Designing a minibinder against a phage protein

The target is a phage protein from a bacterial source, and the sequence used here may be a single domain of it.

Target sequence: MTREEILALKPGKAFNVCVSEMIMGNRVVTDAIFGETEIYLSEHGETVFGRLQPYSEELTSARLVILKMADLGYTEASLWENEERPDVICRAALLTILDEQKGKKKRRSGAKLHIVK

Starting minibinder, 76 residues: MEEEEVLEIYNDEPFGTVEIRKKTTRLGGDQLVEEYLLFANVDGRKFVFESEDPEYVLKNISFFFFLVRLALEEEQ

Structure prediction before any mutation:
Amino acid sequence: MTREEILALKPGKAFNVCVSEMIMGNRVVTDAIFGETEIYLSEHGETVFGRLQPYSEELTSARLVILKMADLGYTEASLWENEERPDVICRAALLTILDEQKGKKKRRSGAKLHIVK
Amino acid sequence: MEEEEVLEIYNDEPFGTVEIRKKTTRLGGDQLVEEYLLFANVDGRKFVFESEDPEYVLKNISFFFFLVRLALEEEQ
């Protein structure tokens, strides 16, 4: 996904699917009757199904993106905690992911802590 | 903190026992989130259907079973 494509995203389903897949790490399944469903494997080995969250449209959902980015070790997430526009949060997060993939930009040491499972 | 309470248990013939659970999660700043979950265990495989909208979860039990079948078929 290019920077231009990210900048052109409008609040809505396509933006939400992009966020779900690229940031939240979900698989998204589309059904003609029931719409989009997020699928992921929990820490406890459970296959979890949830309705596609309106990440780009609702602040409550966009804050999940902030939490996820912090969990992934992106210190930029703290800069977004006072932002109230869901699409701005989501776009900033996608651009941060893109910049890491393209620029060899390293995540900072504060996010190194991992545990065995 | 998270707490789960089993509200209802019923049998669905091909999948056995299905549970409806209520999960309560305490967030910072004195906020409390309540969610309703559907839970199924199919031959040791655990499936959960969750949403921040409890009405959606409870109204779409048949869709949950469709998703479970889809996931099981993809394993093969």

The site is mostly beta strand. One target strand runs from G45 to R51, with R27, V29, T37 and I39 on nearby strands and D31, F34 and H44 in loops. The starting binder lays its fourth strand, at positions 46 to 50, alongside target residues 46 to 49, and the backbones pair through hydrogen bonds. The binder's helix covers the adjoining surface, from R51 across F49 and F34 to R27. Both chains have a V48 and an F49, so keep track of which is meant.

Every structure and binding outcome here comes from prediction, and none has been measured. Each design is compared with the parent, meaning the best design up to that point. Edits always refer to the binder.

1. The F63W variant is a keeper, predicted to bind the target better. In the binder's helix, F63 rests against target D31 and F34. Tryptophan keeps those contacts, extends to V29 and forms a hydrogen bond with T37. Its larger ring system and its NH donor, which phenylalanine lacks, plausibly suit this partly polar patch. This design becomes the parent.

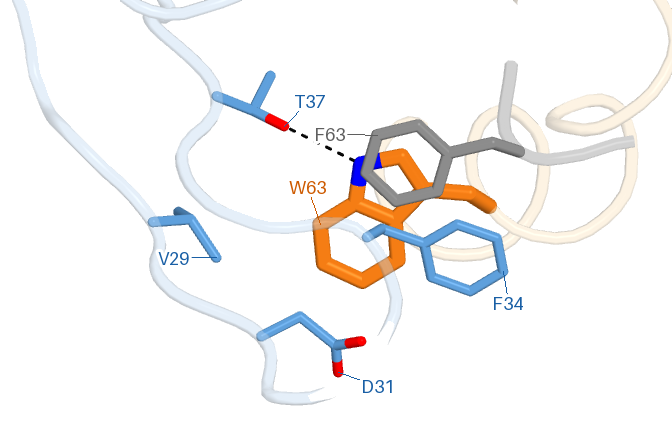
The F63W edit beside target V29, D31, F34 and T37, with the old side chain in gray, the new one in orange and target residues in blue. Dashes in these pictures mark polar contacts in a single prediction; the text counts only contacts that most of the models share.

2. The outcome of E50K with L67F is a large loss of predicted binding. In the parent, strand residue E50 touches target V48 and pairs with the backbone of target F49, while helix residue L67 lies against target T37 and F49. The variant cannot be placed reliably on the target. Either the charge reversal or the bulkier ring could be responsible, and both are discarded.

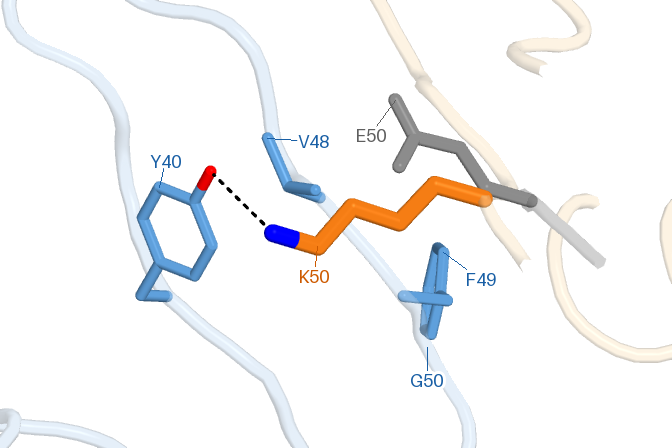
The E50K edit near target Y40, V48, F49 and G50.

3. Introduce F49I and what you get is a steep decline in modelled binding. This binder strand position touches target F49 with either side chain. Elsewhere, binder V48 trades target E46 for target V48, and binder L70 picks up R27. Perhaps a branched isoleucine fits the target's ring less well than a flat phenylalanine, though the contacts alone do not explain so large a fall. The parent stays.

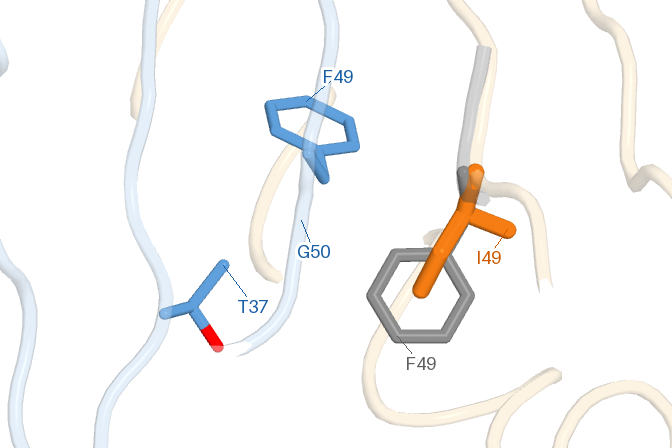
The F49I edit near target T37, F49 and G50.

4. The W63S and L70M variant is one to drop, with far weaker predicted binding. Both edits are in the helix, where W63 spans target V29, D31, F34 and T37, and L70 only grazes R27 and V29. No dependable model of the complex emerges. Shrinking the well-connected tryptophan to serine is the likelier cause, although this pair cannot establish that.

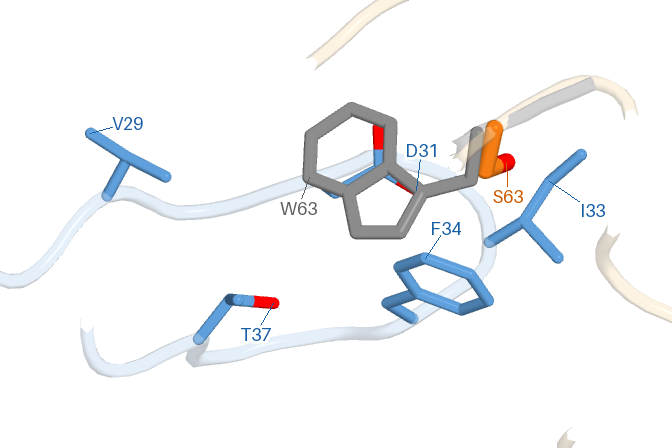
The W63S edit near target V29, D31, I33, F34 and T37.

5. The outcome of E50Q with E74N is no real change in expected binding. Glutamine keeps the contact with target V48 and the backbone bond to target F49. On the helix, asparagine gives up the salt bridge from E74 to target R27 and merely brushes it. Neither negative charge appears essential, and the parent is retained.

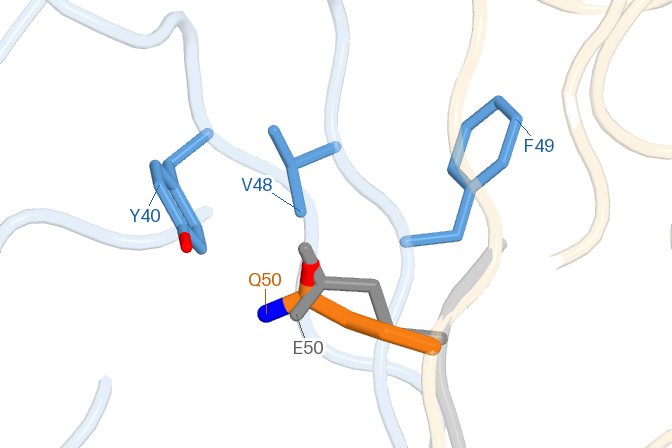
The E50Q edit near target Y40, V48 and F49.

6. Introduce I20L and A71V and what you get is an improvement in predicted binding. Position 20, in the binder's second strand, has no lasting target contact before or after. Helix residue A71 has none either, but valine reaches target F49. Extra nonpolar surface against that ring is a reasonable explanation, though I20L could contribute through the binder's fold. Both edits pass into the new parent.

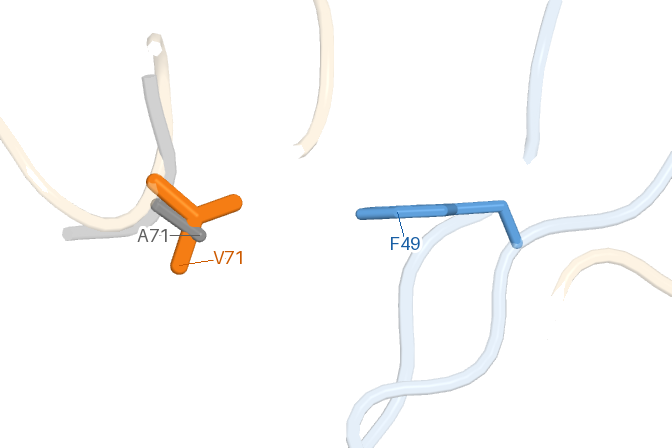
The A71V edit beside target F49.

7. The K46R and F47L variant is modelled to bind much worse and is dropped. Arginine keeps lysine's contact with target E46 and its backbone bond to T47, and adds a salt bridge to E46. Next door on the strand, leucine touches target T47 and F49 just as phenylalanine does. The contacts offer no clear reason for the loss, although leucine may cover that surface less fully.

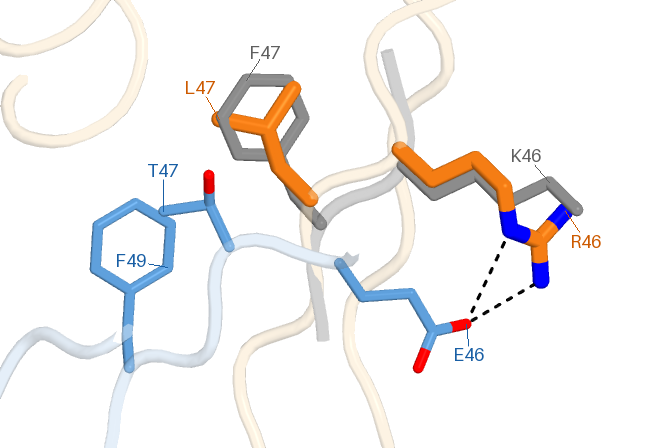
The K46R and F47L edits near target E46, T47 and F49.

8. The outcome of F47S with Y56H is a severe loss of computed binding. In the parent, strand residue F47 sits against target T47 and F49, and helix residue Y56 against R51. The variant has no trustworthy bound position. Serine removes a nonpolar ring and histidine supplies a smaller, more polar one, so either could weaken the packing. Neither edit is kept.

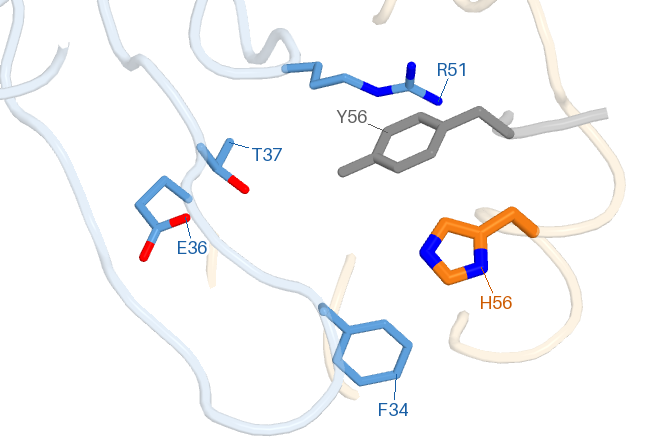
The Y56H edit near target F34, E36, T37 and R51, with the variant laid onto the earlier design's pose.

9. Introduce Y56L and W63G and what you get is a decline in predicted binding. L56 still touches target R51 and adds F34. Glycine gives up tryptophan's packing and its hydrogen bond to T37, only skimming I33 and F34. Binder F49 and L67 also gain contact with F34, while L67 loses V29. The interface seems to rearrange around the vacated space without fully compensating, and the parent stays.

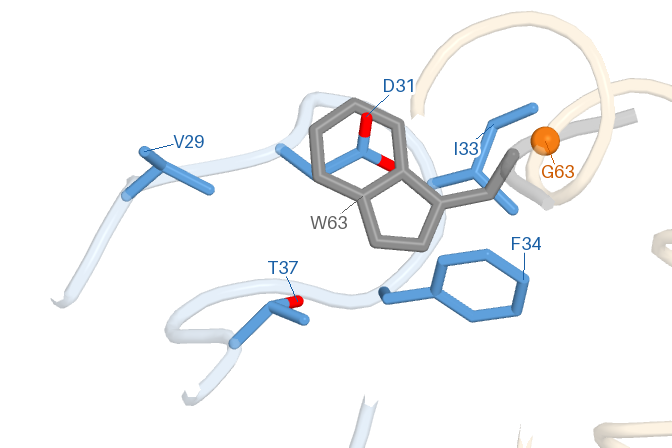
The W63G edit near target V29, D31, I33, F34 and T37.

10. The P14E and P54R variant is predicted to bind better and becomes the parent. Neither position, 14 in a loop or 54 in the helix, contacts the target consistently before or after. Elsewhere, binder E50 regains a hydrogen bond to target Y40 that it makes in the starting design. Replacing the prolines may let the backbone settle differently, but the contacts leave the cause uncertain.

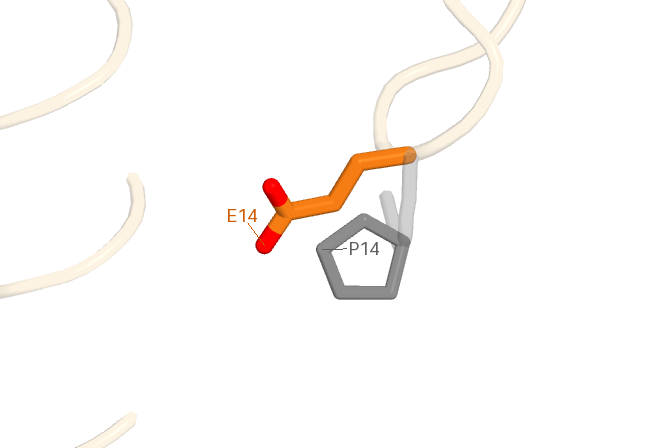
The P14E edit, with no target residue close enough to be drawn.

11. The outcome of K46R with E50V is a gain in modelled binding. R46 retains the contacts with target E46 and T47, and adds a salt bridge to E46 and a hydrogen bond to the backbone of H44. Valine loses glutamate's contacts with target Y40 and V48 but preserves the backbone pairing with target F49. Arginine's several donors and valine's preference for strands could each help, and both edits are carried forward. Since K46R is also in design 7, suspicion there shifts toward F47L.

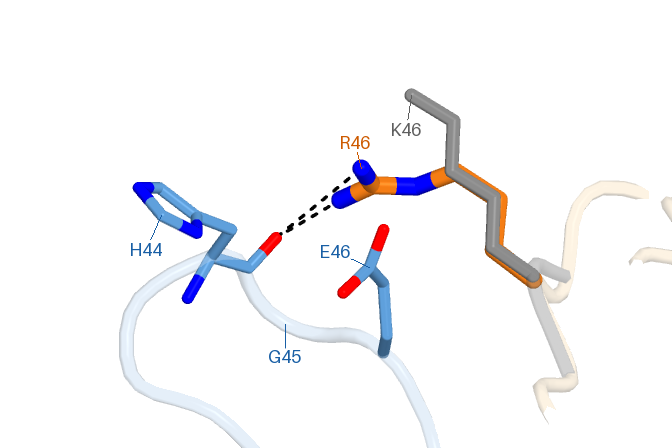
The K46R edit near target H44, G45 and E46.

12. Introduce F49W and D53E and what you get is a sharp decline in expected binding. Tryptophan still lies against target F49. In a binder loop, the longer glutamate turns a glancing contact with target R51 into a salt bridge. The contacts do not account for the loss, but together with F49I it hints that position 49 is sensitive to shape as well as aromatic character. The parent is unchanged.

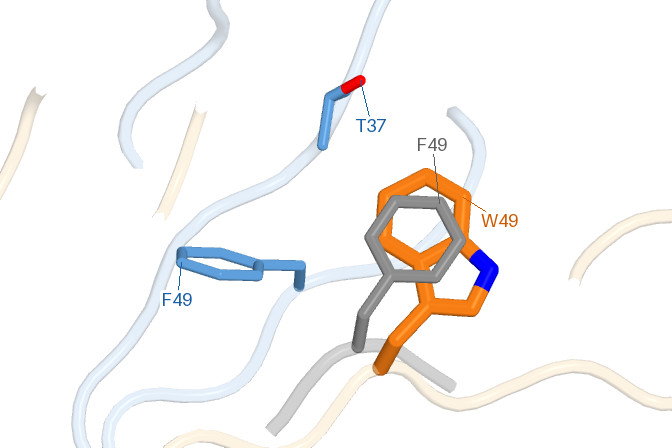
The F49W edit near target T37 and F49.

13. The F49I and W63G variant is another to drop, predicted to bind far worse. I49 keeps target F49 and adds F34, while G63 loses tryptophan's hold and scarcely reaches I33 and F34. Binder Y56 and L67 also pick up F34, and L67 loses T37. As in design 9, new contacts around F34 appear to be a poor substitute for those removed.

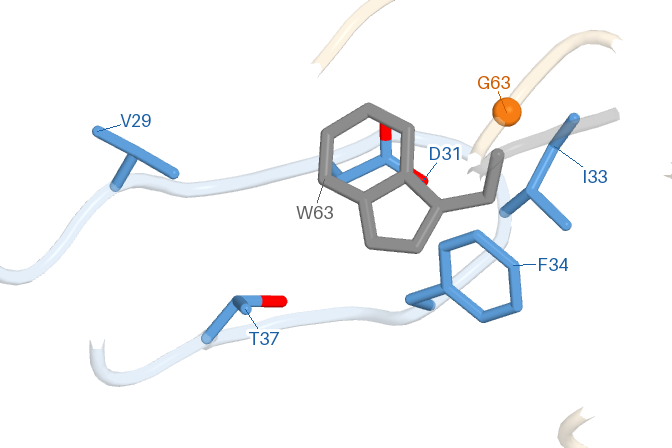
The W63G edit near target V29, D31, I33, F34 and T37.

14. The outcome of V50A with F64Q is a large loss of predicted binding. Alanine maintains the backbone bond to target F49, but glutamine in the helix loses the contact that F64 makes with that residue. Removing a nonpolar neighbor of the target's ring is the more visible explanation, though alanine may also make the strand less stable. Both edits are set aside.

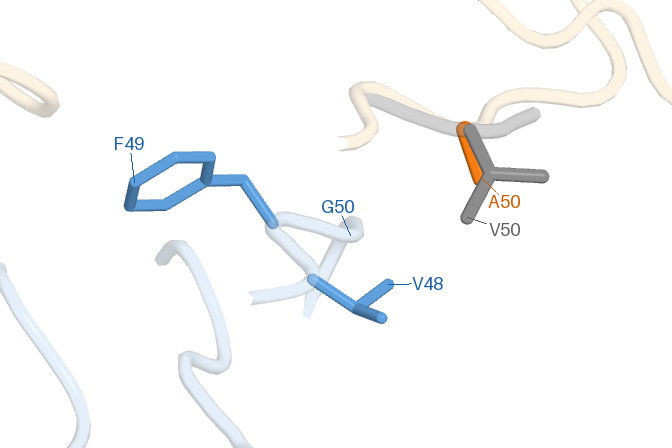
The V50A edit near target V48, F49 and G50.

15. Introduce L70M and E74A and what you get is essentially no shift in computed binding. Methionine settles against target R27 and V29, which leucine hardly reaches, while alanine gives up the salt bridge to R27. The effects may cancel, or both may be small. The parent stays, and the tolerance of L70M here points further toward W63S as the problem in design 4.

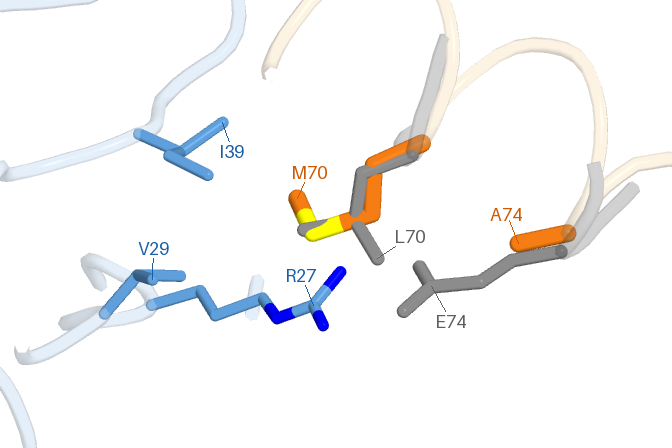
The L70M and E74A edits near target R27, V29 and I39.

16. The W63G variant is predicted to bind far worse and is dropped. Glycine loses the packing across target V29, D31 and F34 and the hydrogen bond to T37, leaving a faint touch on F34. Binder R46 also loses its salt bridge to E46. This single edit isolates the value of tryptophan over glycine, which probably leaves a gap and may also loosen the helix.

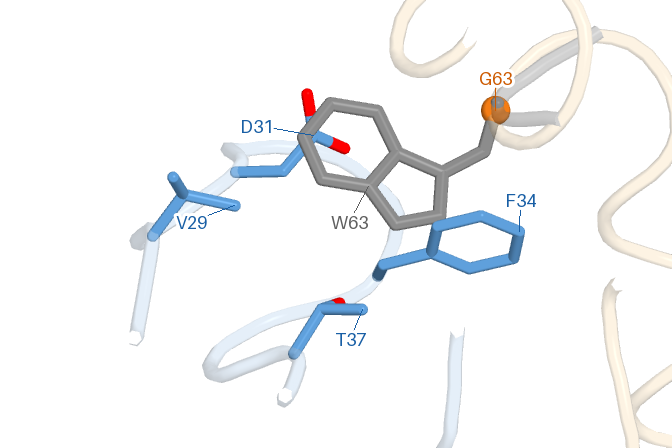
The W63G edit near target V29, D31, F34 and T37.

The best design overall is design 11, predicted to bind far better than the start. It carries P14E, I20L, K46R, E50V, P54R, F63W and A71V, and its interface is modelled with confidence.

Final sequence: MEEEEVLEIYNDEEFGTVELRKKTTRLGGDQLVEEYLLFANVDGRRFVFVSEDREYVLKNISWFFFLVRLVLEEEQ

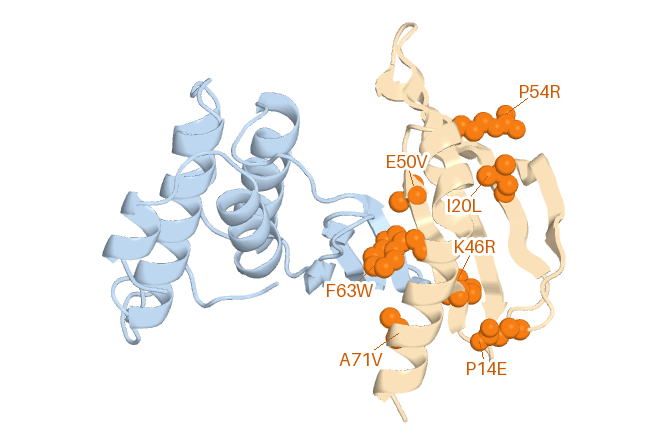
The whole final complex, with the target in pale blue, the binder in pale orange and side chains that differ from the start as orange spheres.

The predictions favor a binder that pairs a strand with the backbone of target T47 and F49, then surrounds the F49 ring with nonpolar side chains. Binder F47, F49 and F64 supply aromatic rings, and L67, V68 and V71 add aliphatic packing. The clearest preferences, each supported by a single edit, are phenylalanine over isoleucine at 49 and tryptophan at 63, where it covers target V29, D31 and F34 and hydrogen-bonds to T37.

At the edges, the favored design has arginine at 46 facing target E46 and H44, and Y56 against R51. Position 50 keeps its backbone pairing with glutamate, glutamine or valine, and the salt bridge from binder E74 to target R27 looks dispensable.

The predictions argue against a tiny residue at 63 and, less directly because those edits come in pairs, against replacing phenylalanine at 47 or 64 or enlarging it at 49. They also discourage trading the fit around target F49 for a new salt bridge at the rim.